Nanobody substitutions against a Uma2 family endonuclease

The target was a Uma2 family endonuclease from Chloroflexota, possibly a single domain of it: MTTVSNKLMTAEELLKLPKGDGRRFELIRGVLIEKMPGGDPHSEAVVRTGTVLTVFSDDYDYGDVRSGEPGYRLDRDPDTVRAPDVAWFAPGRLIRGRPGFPELAPDLAVEVKSPGNSWPEVRTKAAMWLNYGSQQVWVADPPTATITIFRLNTAPVTLGEDDILDGGDLLPGFSTPVWRLFRRRR

The binder began as this nanobody: QVQLQESGGGLVQPGGSLRLSCAASGSTGRFRIMGWYRQAPGKQREQVATIDLFGDAKYADSVKGRFTISRDNAKNTVYLQMNSLKPEDTAVYYCNARVEYEPGIQFESWGQGTQVTVSS

Here is the predicted structure of the unmutated complex.
């Protein structure tokens, strides 16, 4: 994470930034933050996690999945616009096709740790999602093939490679072995 | 902008009880850490109790066993139940709320304070 300016910016100004070089940005209380690339294991975990969630949502006709863009306006004046690596929204939470940043946190946010992110950085972002209304946050750690589940009023729980990630009440019927989020079957 | 509104202070006899409340408004989010600090005349402000989003509470040694902090995340409100009050608990009690976005990048807000006086 890199802080780059003390000039406050709005979400509308963020939408208008030139992005032709592949750079990605967030806003934290009006401060523009440049996002660093995640790397290959990060990219794989993001795609695999998005895939299992998308298959679930399609098969059960339940909720919507989004990748790490467009971003979500979590607060105003000054504006906070952030994106998780994968977002899942309960049915009815998103208005399809609307321009701009949706003004809500996802019901489930997934963050995948990369070599460019410290554990304090990722854990803080997980807590931030719960701050703004997410019901759960999953933090995936590719080197250890683990998922840590954060919820309000509950100690975080870490699942290892051979454990089953169960969707519980939030994602009824969702179930996957944790390793599937990181690799093929061995 | 974020505003913290305290209530529940007042005058109470030694051994009595009070319940402080602090409601946050002006933000769509919940605060990661909410808590209570106090300042007696001529003394520095000290932490009394804090509670995080996960329900983990921390207390100053001087209030352990007598004070209980709790929060209602849906109402963005923190409570301090103060039992077995002593004259030494007399102070202005301040609500504090914090959001941390990244390590070292945070927003903190303070209430105006509510007076607690423990005297016969």
């Amino acid at each position: 994470m890199t802080t780059v300016s003390n000039k406050l910016m709005t979400a509308e100004e963020l939408l208008k930034l030139p992005k032709g070089d592949g750079r990605r940005f967030e806003l934290i209380r009006g401060v523009l933050i440049e996002k660093m690339p995640g790397g290959d294991p990060h990219s794989e975990a993001v795609v695999r996690t998005g895939t299992v969630l998308t298959v679930f949502s399609d098969d059960y006709d339940y909720g919507d999945v989004r990748s790490g863009e467009p971003g979500y306006r979590l607060d105003r004046d000054p504006d906070t616009v952030r994106a998780p690596d994968v977002a899942w929204f309960a049915p009815g939470r998103l208005i399809r096709g609307r321009p701009g940043f949706p003004e809500l946190a996802p019901d489930l946010a997934v963050e995948v740790k990369s070599p460019g992110n410290s554990w304090p950085e990722v854990r803080t972002k997980a807590a931030m999602w719960l701050n703004y209304g997410s019901q759960q946050v999953w933090v995936a750690d590719p080197p250890t093939a683990t998922i840590t589940i954060f919820r309000l009023n509950t100690a975080p729980v870490t699942l290892g490679e051979d454990d089953i990630l169960d969707g519980g009440d939030l994602l009824p019927g969702f179930s996957t072995p944790v390793w599937r989020l990181f690799r093929r079957r061995r | 902008q974020v505003q913290l509104q305290e209530s529940g202070g007042g005058l109470v006899q030694p051994g009595g009880s009070l319940r402080l409340s602090c409601a946050a408004s002006g933000s769509t989010g919940r605060f990661r850490i909410m808590g209570w600090y106090r300042q007696a005349p001529g003394k520095q402000r000290e932490q009394v109790a804090t509670i995080d989003l996960f329900g983990d509470a921390k207390y100053a040694d001087s209030v352990k066993g007598r004070f209980t902090i709790s929060r209602d995340n849906a109402k963005n409100t923190v409570y301090l139940q103060m039992n077995s009050l002593k004259p030494e608990d007399t102070a202005v009690y301040y609500c504090n709320a914090r959001v941390e976005y990244e390590p070292g990048i945070q927003f903190e807000s303070w209430g105006q304070g509510t007076q607690v006086t423990v005297s016969s």

The site comprised the target's helical stretch from R123 to Y132, the strand and loop from F150 to P156, and a patch including I28, R29, V31, I33, D75 and R82. Residues are numbered sequentially along each chain, without an antibody numbering scheme. All structures and outcomes here were computed, not measured, and real binding may differ. Each mutant was compared with the parent, the best design up to that point, beginning with a nanobody that could not be placed confidently on the target.

1. G29R in CDR1 and F54Y in CDR2 were together predicted to be strongly advantageous. The nanobody now docked, with its R29 forming a salt bridge to the target's D75 and resting on Y132. Its Y54 lay against the target's L130, F150 and R151 and made a backbone hydrogen bond with T154. An aromatic ring suits such a surface of hydrophobic groups and arginine, but the shares of the two substitutions could not be separated. This mutant became the parent.

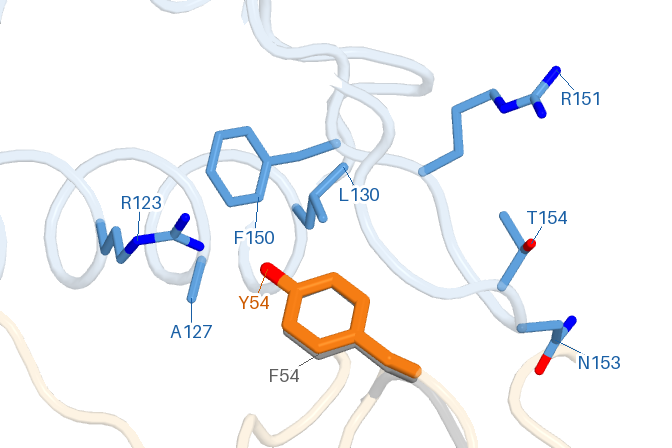
F54Y, with the old side chain gray, the new one orange and target residues blue, including L130, F150, R151 and T154. Dashes in these pictures mark polar contacts in a single prediction; some don't hold up in repeat predictions, and the text doesn't count them.

2. R29Y, combined with I105K in CDR3, was predicted to be damaging. The tyrosine still met the target's Y132 but could not replace the salt bridge to D75, and the lysine lost isoleucine's faint touch on the target's I28. The binder's Y101 also let go of the target's T80, R82 and M128. Either substitution could have been responsible, and neither was kept.

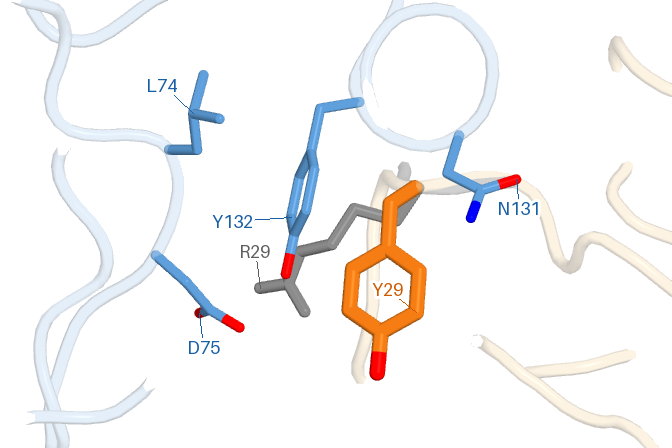
R29Y beside the target's L74, D75, N131 and Y132.

3. L53F in CDR2 was predicted to be tolerated, with no real gain. Like leucine, phenylalanine sat against the target's A127, L130 and L152 and hydrogen-bonded through its backbone to N153, and it also reached N131. There seemed to be room for a larger hydrophobic group but little reward for it, so leucine stayed.

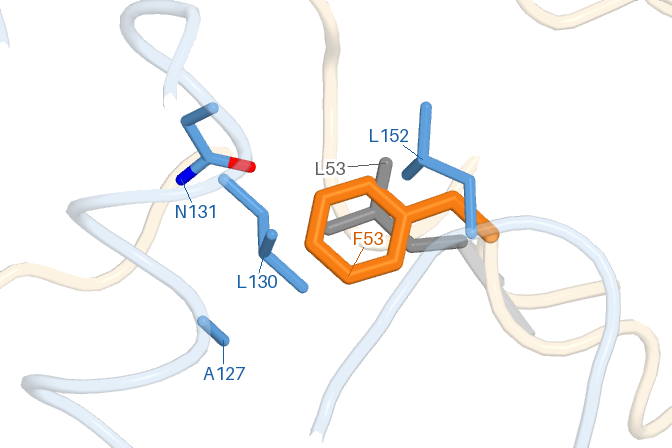
L53F among the target's A127, L130, N131 and L152.

4. For E100K in CDR3, the predicted effect was advantageous. Both side chains leaned on the target's T124, so the local contact did not explain the gain. The visible change was in CDR1, where the binder's R32 took over from R30 in hydrogen-bonding to the backbone of the target's L130 and N131, and its F31 replaced R29 against the target's Y132. The charge reversal may have acted indirectly on how the loops settled. K100 passed into the parent.

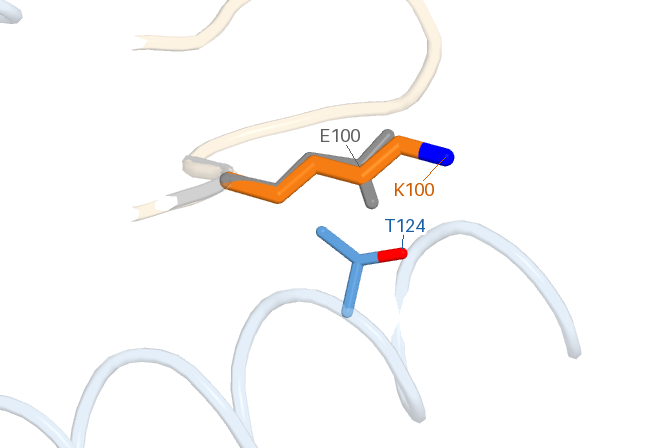
E100K next to the target's T124.

5. The mutant carrying R32E in CDR1, with V99D and P103E in CDR3, was predicted to be advantageous. The pose shifted. E32 lay on the target's A127, giving up arginine's contacts with L130, G133 and L152, while the binder's R30 resumed its hydrogen bonds to the target backbone and its R29 returned to Y132. D99 exchanged valine's contact with the target's Y132 for a hydrogen bond to N131, whose amide is a natural partner for a carboxylate. Position 103 moved from the target's P120, E121 and T124 to I33. Added negative charge may have suited this arginine-rich surface, though no substitution could be credited alone. All three were carried forward.

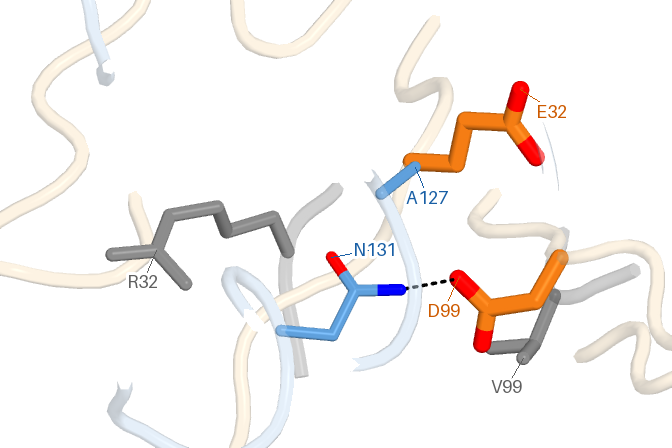
R32E and V99D near the target's A127 and N131, with the old binder laid onto the new pose.

6. Y101A in CDR3 was predicted to be advantageous. The tyrosine had lain against the target's I28, R29 and M128 and hydrogen-bonded to Y132, whereas alanine only grazed T124. The binder's R29 also lost its salt bridge to the target's D75, and its E32 lost a backbone hydrogen bond to N131. Against these losses, the binder's E103 gained contact with the target's I28. Removing the ring perhaps let CDR3 settle more comfortably, but the contacts alone did not account for the result. This became the parent.

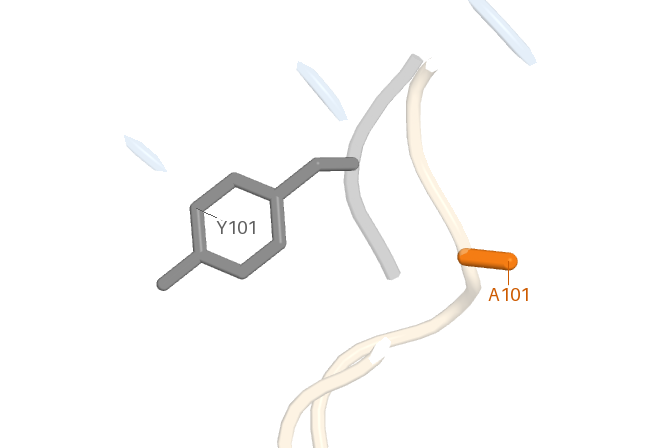
Y101A, with the old binder laid onto the new pose and no target residue close enough to draw.

7. F107W in CDR3 was predicted to be tolerated, leaving the design about level. The larger ring turned a glancing contact with the target's R29 into proper packing, as tryptophan often does with arginine. That brought no evident benefit, and the parent kept phenylalanine.

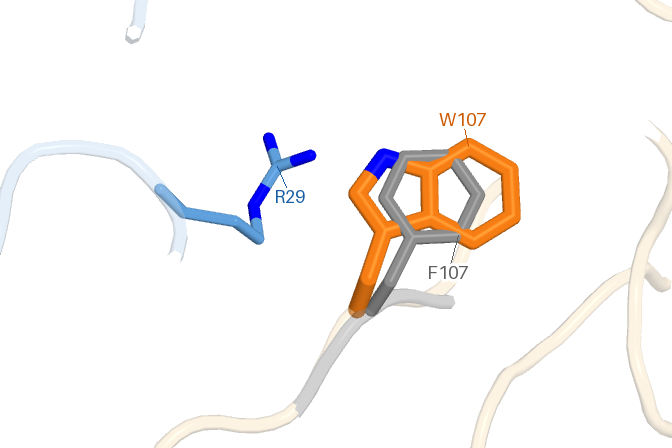
F107W beside the target's R29.

8. T28S in CDR1 came out as neutral in the prediction. Neither threonine nor serine engaged the target consistently, which probably explains why the missing methyl group went unnoticed. The parent was unchanged.

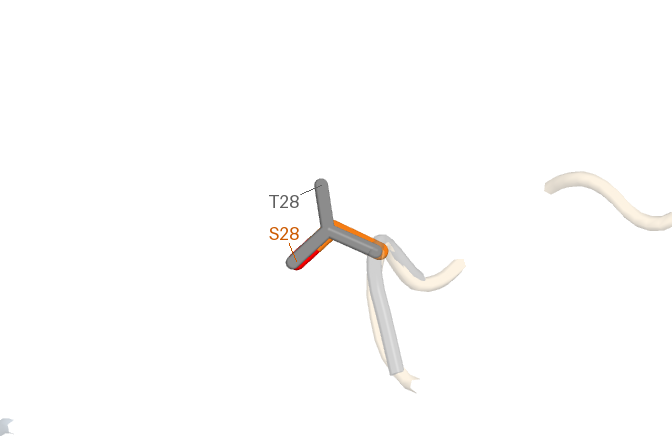
T28S, with no target residue close enough to draw.

9. I105L was predicted to be damaging. In this parent, isoleucine fitted against the target's I28, R29 and V31, and leucine held I28 and V31 but lost R29. Since the two side chains are isomers, the position of the branch probably mattered more than hydrophobicity alone. Isoleucine was retained.

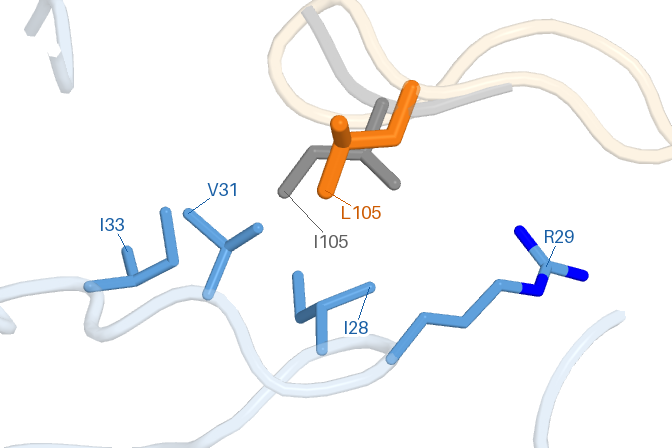
I105L facing the target's I28, R29, V31 and I33.

10. The prediction for Y54I was severely damaging. Tyrosine had spanned the target's L130, F150, R151 and P156 and hydrogen-bonded through its backbone to T154. Isoleucine lost all of this and merely rested on T154 and A155. A short, branched side chain apparently could not cover the surface reached by the flat ring, and the mutant was discarded.

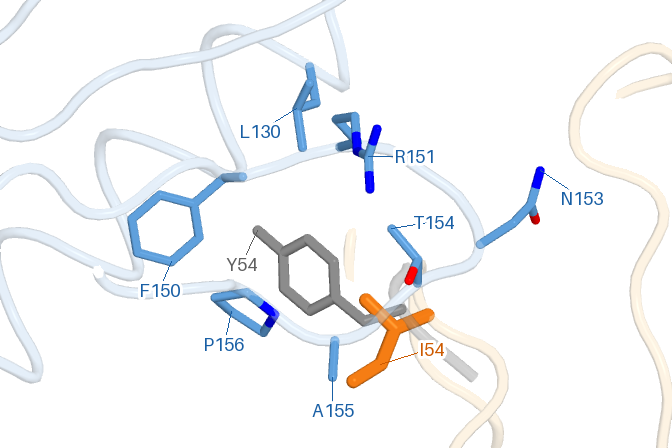
Y54I with the target's L130, F150, R151 and N153 to P156.

11. Pairing T28S with Q106E in CDR3 was predicted to be tolerated, with essentially no change. Position 28 remained free of the target, and glutamate brushed the target's R29 where glutamine had made no lasting contact. Elsewhere, the binder's E32 gained a hydrogen bond to the target's T124 and its D52 a salt bridge to R123, while its E102 left the target's I28. These exchanges gave no net advantage, so the parent stood.

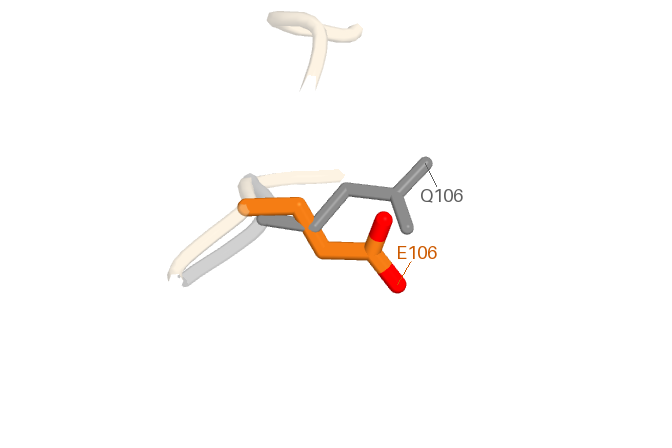
Q106E, with no target residue close enough to draw.

12. F31I in CDR1 together with L53P was predicted to be severely damaging. The nanobody could no longer be placed reliably. In the parent, F31 had hydrogen-bonded through its backbone to the target's N131, and L53 had covered A127, L130 and L152 while pairing with the backbone of N153. Proline lacks an amide hydrogen and constrains the chain, making it a plausible cause, although F31I was never tested alone. Both were dropped.

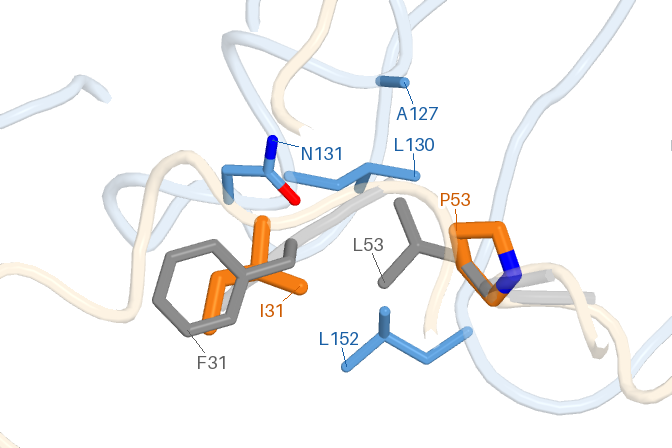
L53P and F31I near the target's A127, L130, N131 and L152, with the mutant laid onto the parent's pose.

13. R30Q, Y54P and D99N were jointly predicted to be highly damaging. No dependable pose remained. R30 had hydrogen-bonded to the backbone of the target's L130 and N131 and lain along L152, and D99 had bonded to N131. Both lost their charge, while proline removed the ring at position 54 and may have disturbed its backbone pairing with the target's T154. Losing the tyrosine might have been enough, so little could be concluded about the other two. None was adopted.

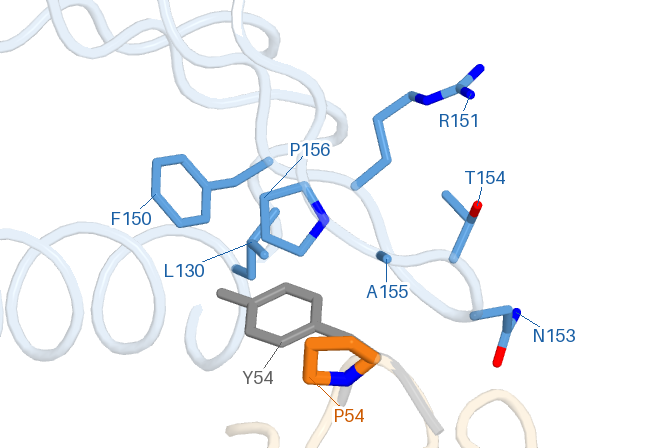
Y54P near the target's L130, F150, R151 and T154, with the mutant laid onto the parent's pose.

14. The combination of E32Y, L53M and Y54R was predicted to be severely damaging. Docking became uncertain, leaving no new contacts to interpret. The parent's E32 and L53 had both touched the target's A127, and arginine in place of Y54 would have brought a positive charge close to the target's R151. That repulsion and the missing ring were plausible causes, but were not isolated. The parent was retained.

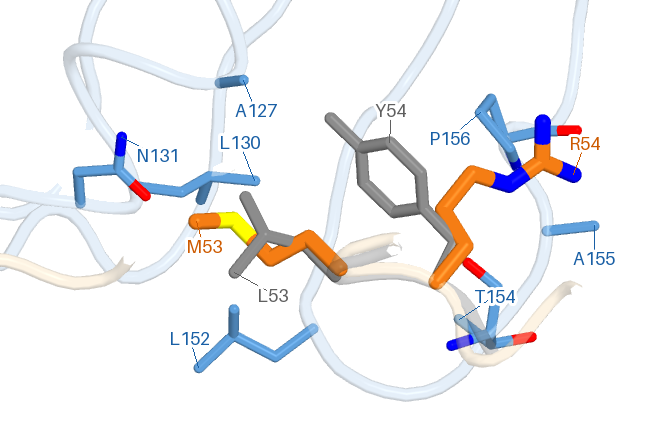
Y54R and L53M near the target's A127, L130, L152 and T154 to P156, with the mutant laid onto the parent's pose.

15. Y54T with E102K in CDR3 was predicted to be strongly damaging. The model found no convincing placement. Threonine was probably too small to stand in for tyrosine against the target's L130, F150, R151 and P156. E102 had touched the target's I28 and formed a salt bridge with R82, which lysine would be expected to repel. Either change could have contributed, and neither was kept.

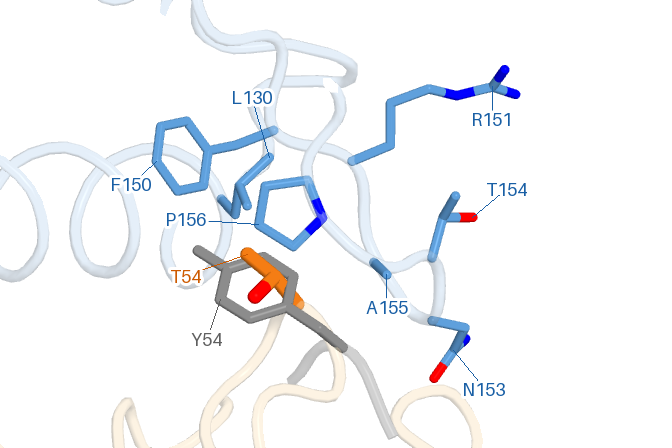
Y54T with the target's L130, F150, R151 and N153 to P156.

The best design overall was mutant 6, carrying G29R, R32E, F54Y, V99D, E100K, Y101A and P103E. It was predicted to be far better than the start and had a confidently modelled interface. Its sequence was: QVQLQESGGGLVQPGGSLRLSCAASGSTRRFEIMGWYRQAPGKQREQVATIDLYGDAKYADSVKGRFTISRDNAKNTVYLQMNSLKPEDTAVYYCNARDKAEEGIQFESWGQGTQVTVSS

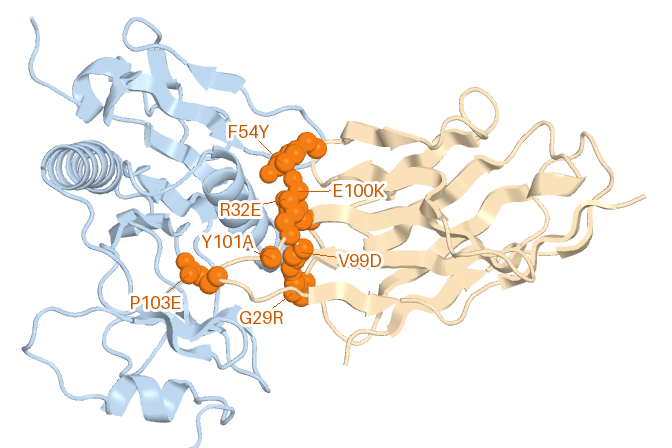
The final complex, with the target pale blue, the binder pale orange and side chains that differ from the start as orange spheres.

Against this target, the predictions favored a CDR2 that paired with the backbone of the target's N153 and T154. The clearest requirement was tyrosine at binder position 54, covering the target's L130, F150, R151 and P156. Position 53 accepted either leucine or phenylalanine, and the framework's N73 added a hydrogen bond to the target's N153. The binder's R30, F31 and D99 held the helix end around the target's N131 through hydrogen bonds, although their individual importance was not established. Its R29 rested on the target's Y132 but ended near the target's own R29, so the early salt bridge to D75 appeared dispensable.

In CDR3, the predictions favored isoleucine at 105 against the target's I28, R29 and V31, alanine over tyrosine at 101, and lysine over glutamate at 100. The best design also had glutamates at 102, pairing with the target's R82, and at 103, lying on I28 and I33. The changes tried at binder positions 28, 106 and 107 offered nothing. The predictions argued against leucine at 105 and, above all, against removing the ring at 54, with more tentative warnings about proline in CDR2 and positive charge facing the target's R82 or R151.